The target is a DUF192 domain-containing protein from Thermanaerothrix.

Target sequence: MPLGIIQNLTRPLEIPLRVRVCSSYWERLRGLMFHPRLAPYEGILLVEPEEGRFQAAIHMLFMRFDIAVVWINRAGRVVDVRHARPWKGIYMPQQPASYILEIHPIHLSHFRVSDEVEITIL

Starting antibody Fv, with the heavy chain (HC) and light chain (LC) each numbered sequentially: VH: EVQLQQPGPVLVKPGPSVKISCKASGFDIHKHPLHWVKQSHGKSLEWIGLVLPLVKILYYNQQFKGKATLTVDTSSSTAYMDLNSLTSEDSAVYYCTRLMNGRGKEPVWGTGTTVTVSS VL: QIVLTQSPALMAASPGEKVTITCSVSSSQIGNEEHWYQQKSETSPKPWIYGASNTASGVPVRFSGSGSGTSYSLTISSMEAEDAATYYCQQGVQAPYTFGGGTKLEIK

Backbone model:
């Protein structure tokens, strides 16, 4: 899986987020399932084939820990930020998204709706 | 307006190196990835690599490791690419670019620098 | 690496004709990172279509993009003389980023 670098251009982080980029159907479905823990500045970026609300829904089945979920639209703007808990069903963004960032909960305060995000996929 | 300015054509001999500049305006070169691309004979485009100074990322296409060296001088808003050990295979147009990334935002290509390596 | 194969390599169209250029991708997982550039002689490539189907700023409405999975296309609904150029597809999902071989479109 490719490496992704995530920067918040509106509210800069102290260090970059380094994420694994999930673009295949199976990579996106699996997400962070069965992972034991998430390092503070690591996570995954789900790249959806289309922008949408329904296609950008996530599940928390088989997750071992809480995550921050940041939905980002095609223009690179944050459209929703949620605290997602294991086994608490399906989370869907309030607005259409093309990218879903699943990261450590410490970043719940580091992203706001309308923030501009730079995504660099390696 | 976002712009990337490059020097005009250069003619060089095989063996030494050449340094190609890319002057950025309209955005902060420190905070955004800048890519380099080679276009041989008006045909295929080949990605050379990228530099992202803020987070100290330099990432090269494997084919260009050892051939190209990417640097940025943030104070002058100028990126550089050094091509070493020049051969006729290095003759091409070289671009710096804010490569398209699905977001459509501020995608721009540099003016291009034609490098001709004459024997 | 991901290979993009464009078809045709060369074509010509009369004014008013519908033009379709295709890009076949060796991986079905490029998502919203399939892009198109227009390049005219002795100029740099210009962003044209991004995310498979979105036109870049200043692109005439007669241009559209479509596709998913391994098959993408650029369509001109009614050819104009100024549309004569070379068109390249590109994937941005995985480094090394790769481009199609180009389709040279000429006016008849």
């Amino acid at each position: 899986m490719p490496l992704g670098i995530i920067q918040n251009l509106t509210r800069p982080l102290e260090i970059p987020l380094r994420v694994r980029v999930c673009s295949s159907y199976w990579e996106r479905l699996r997400g962070l399932m069965f992972h034991p823990r998430l390092a503070p500045y690591e996570g995954i970026l789900l790249v959806e084939p289309e922008e949408g609300r329904f296609q950008a829904a996530i599940h928390m089945l088989f997750m071992r820990f809480d995550i921050a979920v940041v939905w980002i639209n095609r223009a690179g703007r944050v459209v929703d930020v949620r605290h997602a808990r294991p086994w608490k069903g399906i989370y869907m963004p309030q607005q259409p998204a093309s990218y879903i960032l699943e990261i450590h909960p410490i970043h719940l305060s580091h992203f706001r709706v309308s923030d501009e995000v730079e995504i660099t996929i390696l | 307006e976002v712009q990337l300015q490059q020097p005009g054509p250069v003619l060089v001999k095989p063996g030494p190196s050449v340094k190609i500049s890319c002057k950025a305006s309209g955005f902060d070169i420190h905070k955004h990835p800048l890519h380099w691309v080679k276009q041989s004979h008006g045909k295929s485009l080949e990605w050379i690599g990228l530099v992202l100074p803020l987070v100290k990322i330099l990432y090269y296409n494997q084919q260009f490791k050892g051939k190209a060296t990417l640097t940025v001088d943030t104070s002058s808003s100028t990126a550089y690419m050094d091509l070493n050990s020049l051969t006729s295979e290095d003759s091409a147009v070289y671009y710096c670019t804010r490569l398209m990334n699905g977001r459509g935002k501020e995608p721009v290509w540099g003016t291009g620098t034609t490098v001709t390596v004459s024997s | 690496q991901i290979v993009l194969t464009q078809s045709p390599a060369l074509m010509a169209a009369s004014p008013g004709e519908k033009v379709t250029i295709t890009c076949s991708v060796s991986s079905s997982q490029i998502g919203n990172e399939e892009h198109w550039y227009q390049q005219k002689s002795e100029t740099s490539p210009k962003p044209w279509i991004y995310g498979a189907s979105n036109t870049a700023s200043g692109v005439p409405v007669r241009f559209s993009g479509s596709g998913s999975g391994t098959s993408y296309s650029l369509t001109i609904s009614s050819m104009e003389a100024e549309d004569a150029a070379t068109y390249y597809c590109q994937q941005g999902v995985q480094a090394p980023y790769t481009f199609g071989g180009g389709t040279k479109l000429e006016i008849k």

None of these antibodies has been made or tested, so every structure and binding outcome is a computed prediction.

## Round 1: HC Leu50

The first replacement puts asparagine in place of HC Leu50, a CDR-H2 residue that rests against target Leu122. Engineered into the starting design, it is predicted to loosen binding. The variant has no reliable pose, but a small polar amide is probably a poor partner for a leucine side chain. The starting design remains the current lead.

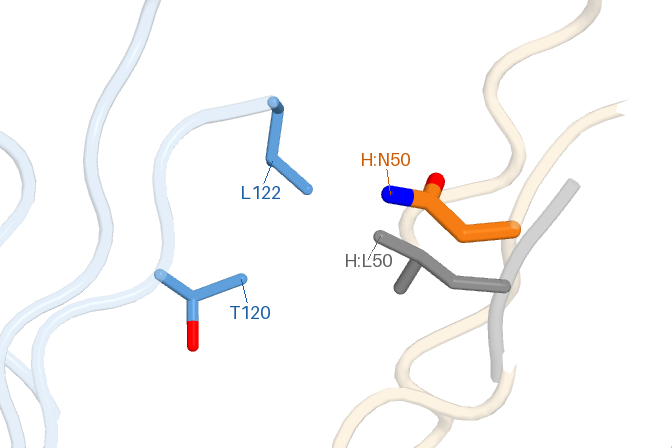
Asparagine (orange) in place of HC Leu50 (gray), with target Thr120 and Leu122 in blue. Each close-up shows one of several predicted models, with close polar atoms joined by dashes; a bond that most other predictions lack is treated as absent in the text.

## Round 2: HC Lys31

In CDR-H1, HC Lys31 uses its backbone to hydrogen-bond to target Gln7. With asparagine in its place, predicted binding worsens, and lysine stays. The complex cannot be modelled with confidence, and the original contact does not explain the loss, since asparagine offers the same backbone groups.

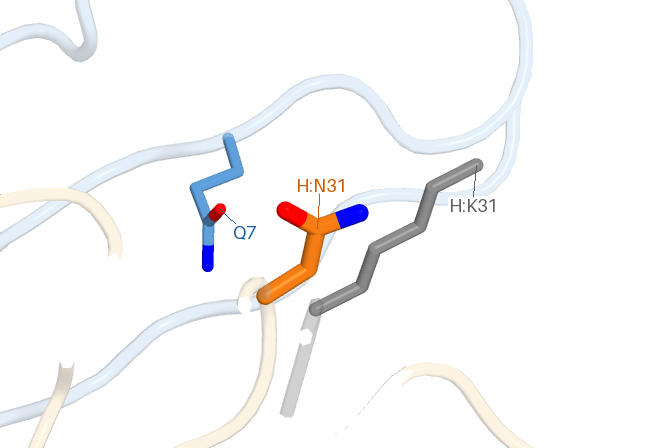
Asparagine in place of HC Lys31, with target Gln7.

## Round 3: LC Ala95

Next comes proline in place of LC Ala95, which touches target Leu122 from CDR-L3. The computed binding call is a loss, so alanine is kept. No dependable structure shows why. Proline restricts the backbone and removes its amide hydrogen, and either effect could disturb this loop.

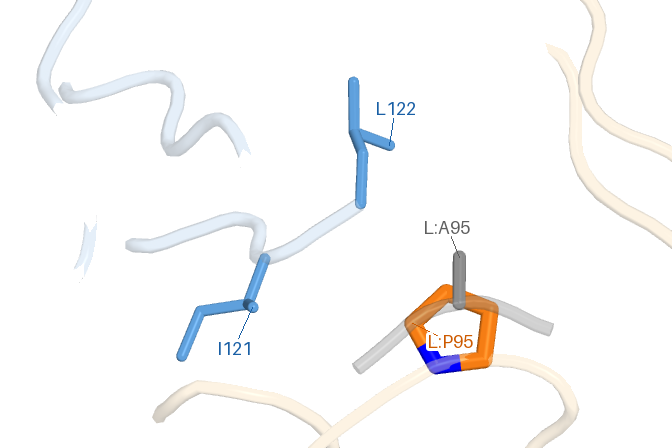
Proline in place of LC Ala95, with target Ile121 and Leu122.

## Round 4: HC Leu52

This round tries aspartate in place of HC Leu52, a CDR-H2 residue lying against target Ile5. The variant is expected to bind worse and is set aside. Its contacts are uncertain, but a carboxylate beside isoleucine would likely give up water without gaining a polar partner.

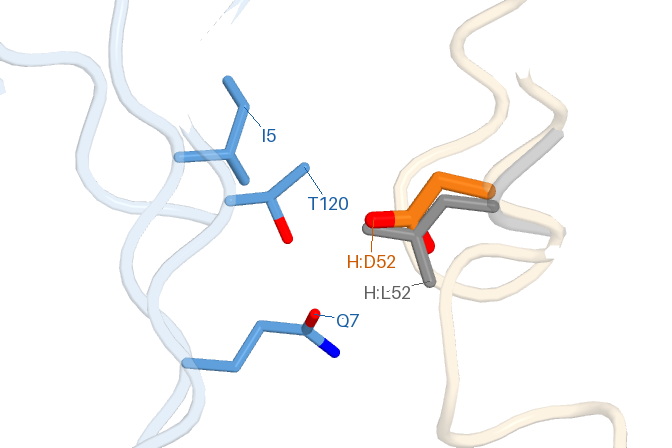
Aspartate in place of HC Leu52, overlaid on the earlier design's pose, with target Ile5, Gln7 and Thr120.

## Round 5: HC Tyr59

HC Tyr59, also in CDR-H2, leans on target Leu122. When proline is introduced in its place, the modelled complex is weaker, and tyrosine is retained. No trustworthy pose emerges. Plausible costs are the loss of a broad packing surface and strain in the local backbone.

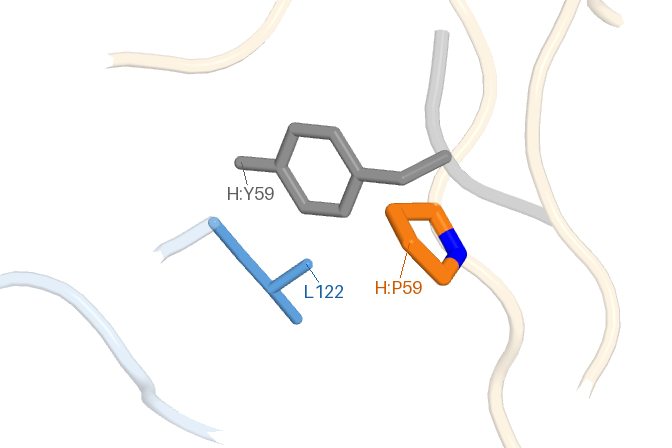
Proline in place of HC Tyr59, with target Leu122.

## Round 6: LC Gly92

Here arginine goes in place of LC Gly92, a CDR-L3 residue that only grazes target Ile121. Built into the current lead, the replacement loosens predicted binding and is dropped. The binding mode is unresolved. There may be too little room for a long, charged side chain, or the loop may need glycine's flexibility.

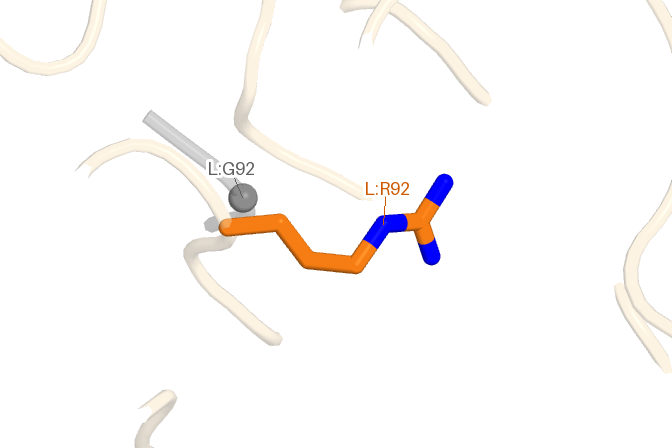
Arginine in place of LC Gly92, with no target residue near enough to be drawn.

## Round 7: HC Pro33

This replacement puts threonine in place of HC Pro33, whose ring in CDR-H1 sits against target Glu118 and Thr120. Predicted binding improves, and the variant becomes the current lead.

HC Thr33 hydrogen-bonds to both target residues, which suggests that this polar patch prefers a hydrogen-bonding partner to a nonpolar ring. The antibody also shifts on the target. HC Leu54, Val55 and Ile57 gain contacts with target Pro12, Gln7 and Pro16, respectively, while the hydrogen bonds from HC Lys31 to target Gln7 and from LC Glu33 to target Tyr99 disappear. Some of the benefit may come from this repositioning.

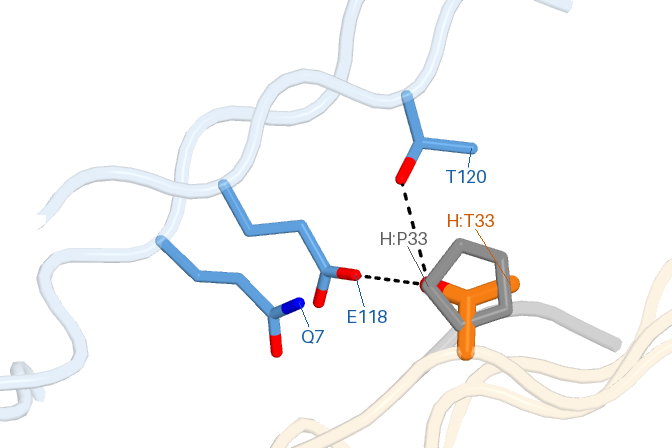
Threonine in place of HC Pro33, with target Gln7, Glu118 and Thr120.

## Round 8: HC Lys105

HC Lys105, in CDR-H3, lies against target Glu116, forms a salt bridge with it, and hydrogen-bonds to the backbone of target Ala75. The binding call for isoleucine in its place is a predicted loss, so lysine stays.

Isoleucine touches target Glu118 but makes neither polar interaction. Elsewhere, LC contacts form with target Arg74 and Ile121, while HC contacts with target Pro12, Pro16 and Ala75 are lost. Nonpolar packing seems a poor substitute for a positive charge beside these glutamates.

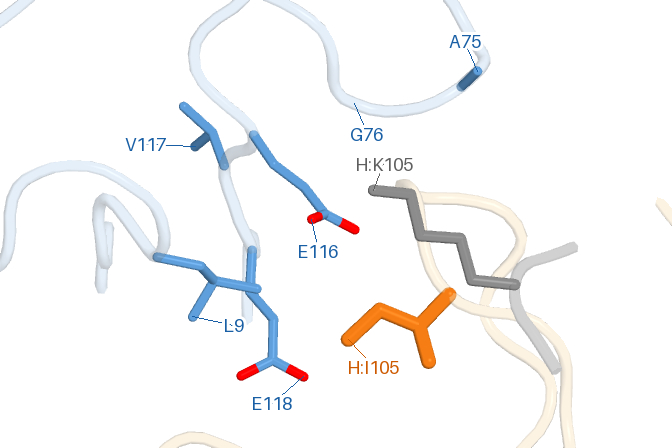
Isoleucine in place of HC Lys105, with target residues including Ala75, Glu116 and Glu118.

## Round 9: HC Lys105 again

Now glycine goes in place of HC Lys105, the partner of target Glu116 and Ala75. This variant is predicted to bind far worse and is discarded. It yields no convincing pose. Like isoleucine, glycine removes the charge, but it also gives up side-chain packing and may slacken CDR-H3, which could explain the larger penalty.

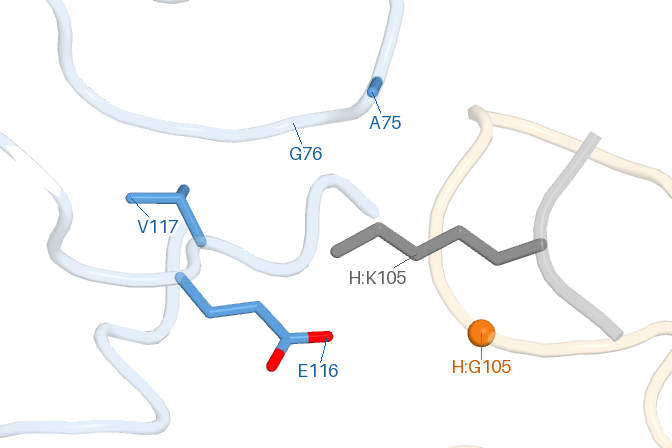
Glycine in place of HC Lys105, overlaid on the earlier design's pose, with target Ala75, Gly76, Glu116 and Val117.

## Round 10: HC Leu50 again

In the current lead, HC Leu50 only brushes target Thr120 and Leu122. When valine is introduced in its place, the computed complex is far weaker, and leucine is kept.

The new pose is uncertain, and such light contacts do not account for so large an effect. Since both asparagine and valine fall short, leucine's particular shape may matter, perhaps in supporting the neighbouring loops.

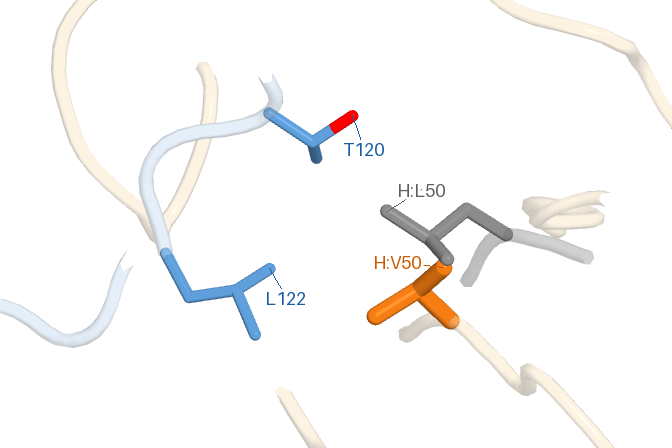
Valine in place of HC Leu50, with target Thr120 and Leu122.

## Round 11: HC Arg103

This round puts lysine in place of HC Arg103. From CDR-H3, the arginine contacts target Arg74, Ala75, Gly76, Tyr99 and Ile119, with hydrogen bonds to Tyr99 and the Ile119 backbone. Engineered into the current lead, the replacement is predicted to loosen binding greatly, so arginine remains.

Lysine keeps only the contacts with target Ala75 and Gly76. The antibody shifts, gaining LC contacts with target Arg74 and Ile121 but losing CDR-H2 packing against target Ile5, Pro12 and Pro16. Charge alone appears insufficient, probably because arginine's flat guanidinium group can pack and donate hydrogen bonds over a wider area than lysine's amine.

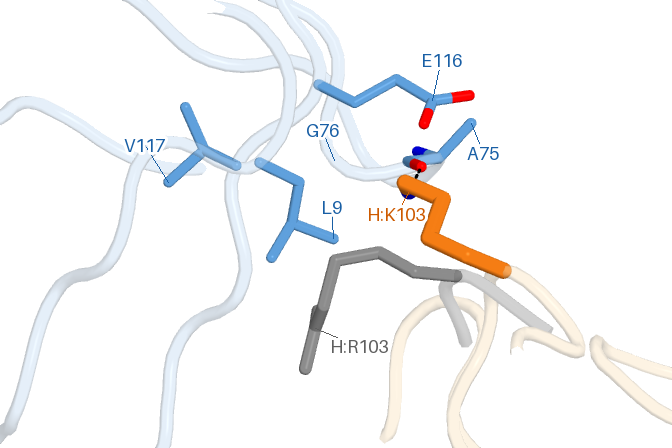
Lysine in place of HC Arg103, with the earlier antibody overlaid on the new pose and target Leu9, Ala75, Gly76, Glu116 and Val117 shown.

## Round 12: LC Ala95 again

Next is histidine in place of LC Ala95, which still touches target Leu122. Predicted binding worsens sharply, and the current lead is unchanged. The variant cannot be placed reliably on the target. Together with the proline result, this suggests a tight spot that suits a small residue with an ordinary backbone.

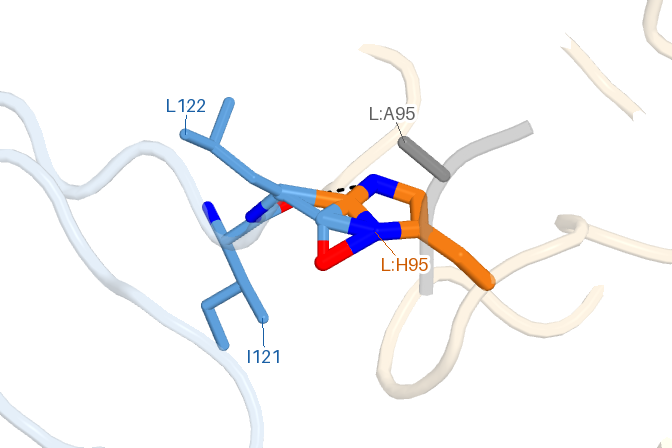
Histidine in place of LC Ala95, with target Ile121 and Leu122.

## Round 13: HC Val55

HC Val55, in CDR-H2, contacts target Gln7 and Pro16. The computed binding call for tyrosine in its place is a large gain, and HC Tyr55 joins Thr33 in the current lead.

Tyrosine keeps both contacts, reaches target Leu13 and Ile15, and hydrogen-bonds to the Leu13 backbone. Its ring likely covers more of this largely nonpolar loop while its hydroxyl anchors it. Nearby, HC Lys31 regains its bond to target Gln7, HC His32 meets target Leu9, and HC Leu52 moves from target Ile5 to Gln7. HC Leu54 and Ile57 lose touch with target Pro12 and Pro16.

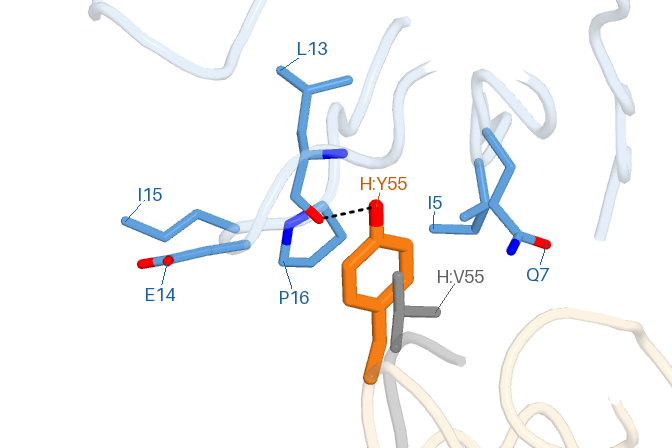
Tyrosine in place of HC Val55, with target residues including Gln7, Leu13, Ile15 and Pro16.

## Round 14: HC Tyr55

HC Tyr55 spans target Gln7, Leu13, Ile15 and Pro16 and bonds to the Leu13 backbone. When phenylalanine is introduced in its place, the modelled complex is weaker, so tyrosine stays.

Phenylalanine touches target Ile5, Gln7, Ile15 and Pro16 but loses both interactions with Leu13. HC His32 also leaves target Leu9, although HC Leu50 and Arg103 gain contacts. Because the two side chains differ only by a hydroxyl, the comparison suggests that its hydrogen bond contributes beyond what the ring supplies.

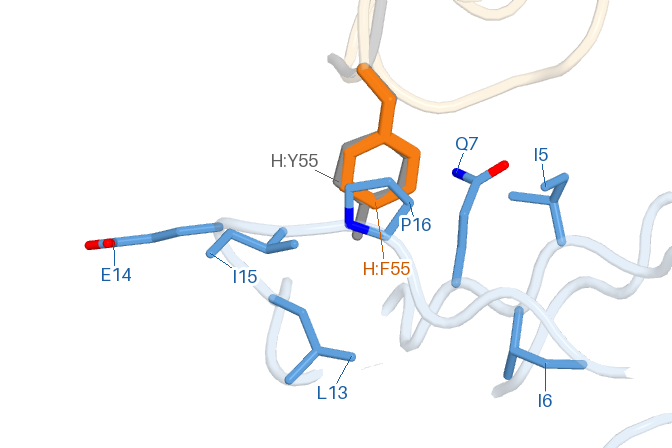
Phenylalanine in place of HC Tyr55, with target residues including Ile5, Gln7, Leu13, Ile15 and Pro16.

## Round 15: HC Leu52 again

Here isoleucine goes in place of HC Leu52, which now rests against target Gln7. Engineered into the current lead, the replacement is predicted to tighten binding, and it is carried forward.

HC Ile52 packs against target Ile5. Hydrogen bonds form from HC Thr33 to target Gln7 and from HC Arg103 to target Tyr99, and HC Ile57 returns to target Pro16. HC Lys31 and His32 lose their contacts with target Gln7 and Leu9. Given the aspartate result, the site seems to favor a nonpolar side chain, with isoleucine's branching near the backbone fitting better than leucine's.

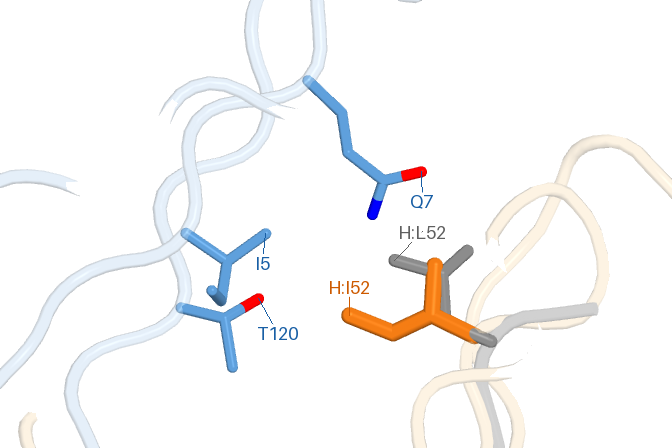
Isoleucine in place of HC Leu52, with target Ile5, Gln7 and Thr120.

## What the predictions favor

The best design carries threonine in place of HC Pro33, isoleucine in place of HC Leu52 and tyrosine in place of HC Val55. Its interface is modelled with confidence, and it is predicted to bind far better than the starting antibody.

Final sequence: VH: EVQLQQPGPVLVKPGPSVKISCKASGFDIHKHTLHWVKQSHGKSLEWIGLVIPLYKILYYNQQFKGKATLTVDTSSSTAYMDLNSLTSEDSAVYYCTRLMNGRGKEPVWGTGTTVTVSS VL: QIVLTQSPALMAASPGEKVTITCSVSSSQIGNEEHWYQQKSETSPKPWIYGASNTASGVPVRFSGSGSGTSYSLTISSMEAEDAATYYCQQGVQAPYTFGGGTKLEIK

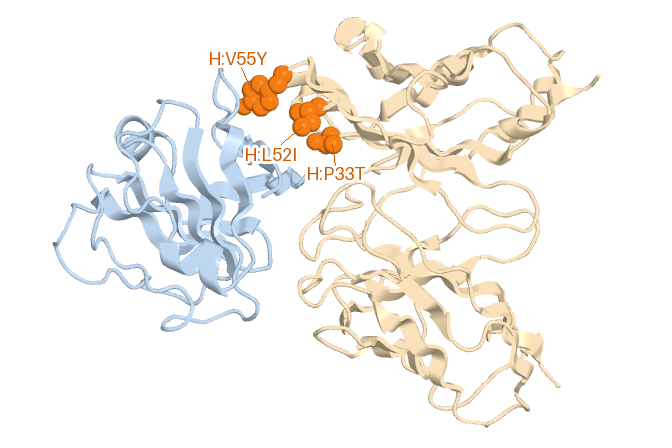
The whole final complex, with the target in pale blue, the antibody in pale orange and the side chains that differ from the start as orange spheres.

The predictions favor a binder that combines close nonpolar packing with well-placed hydrogen bonds. HC position 55 does best with tyrosine, whose ring and hydroxyl engage the target loop from Leu13 to Pro16. HC position 52 suits a branched nonpolar residue against target Ile5, and HC position 33 a small hydrogen-bonding residue beside target Gln7 and Glu118. In CDR-H3, arginine at 103 is favored for target Tyr99 and Ile119, and a positive charge at 105 for target Glu116. Around target Ile121 and Leu122, HC Leu50, HC Tyr59, LC Gly92 and LC Ala95 outperform every alternative tried.

The changes to avoid, by the same predictions, are a shorter or polar residue at HC 50, a negative charge at HC 52, proline at HC 59 or LC 95, and extra bulk at LC 92 or 95. So are replacements that strip away the hydroxyl of HC Tyr55, the guanidinium of HC Arg103 or the charge of HC Lys105.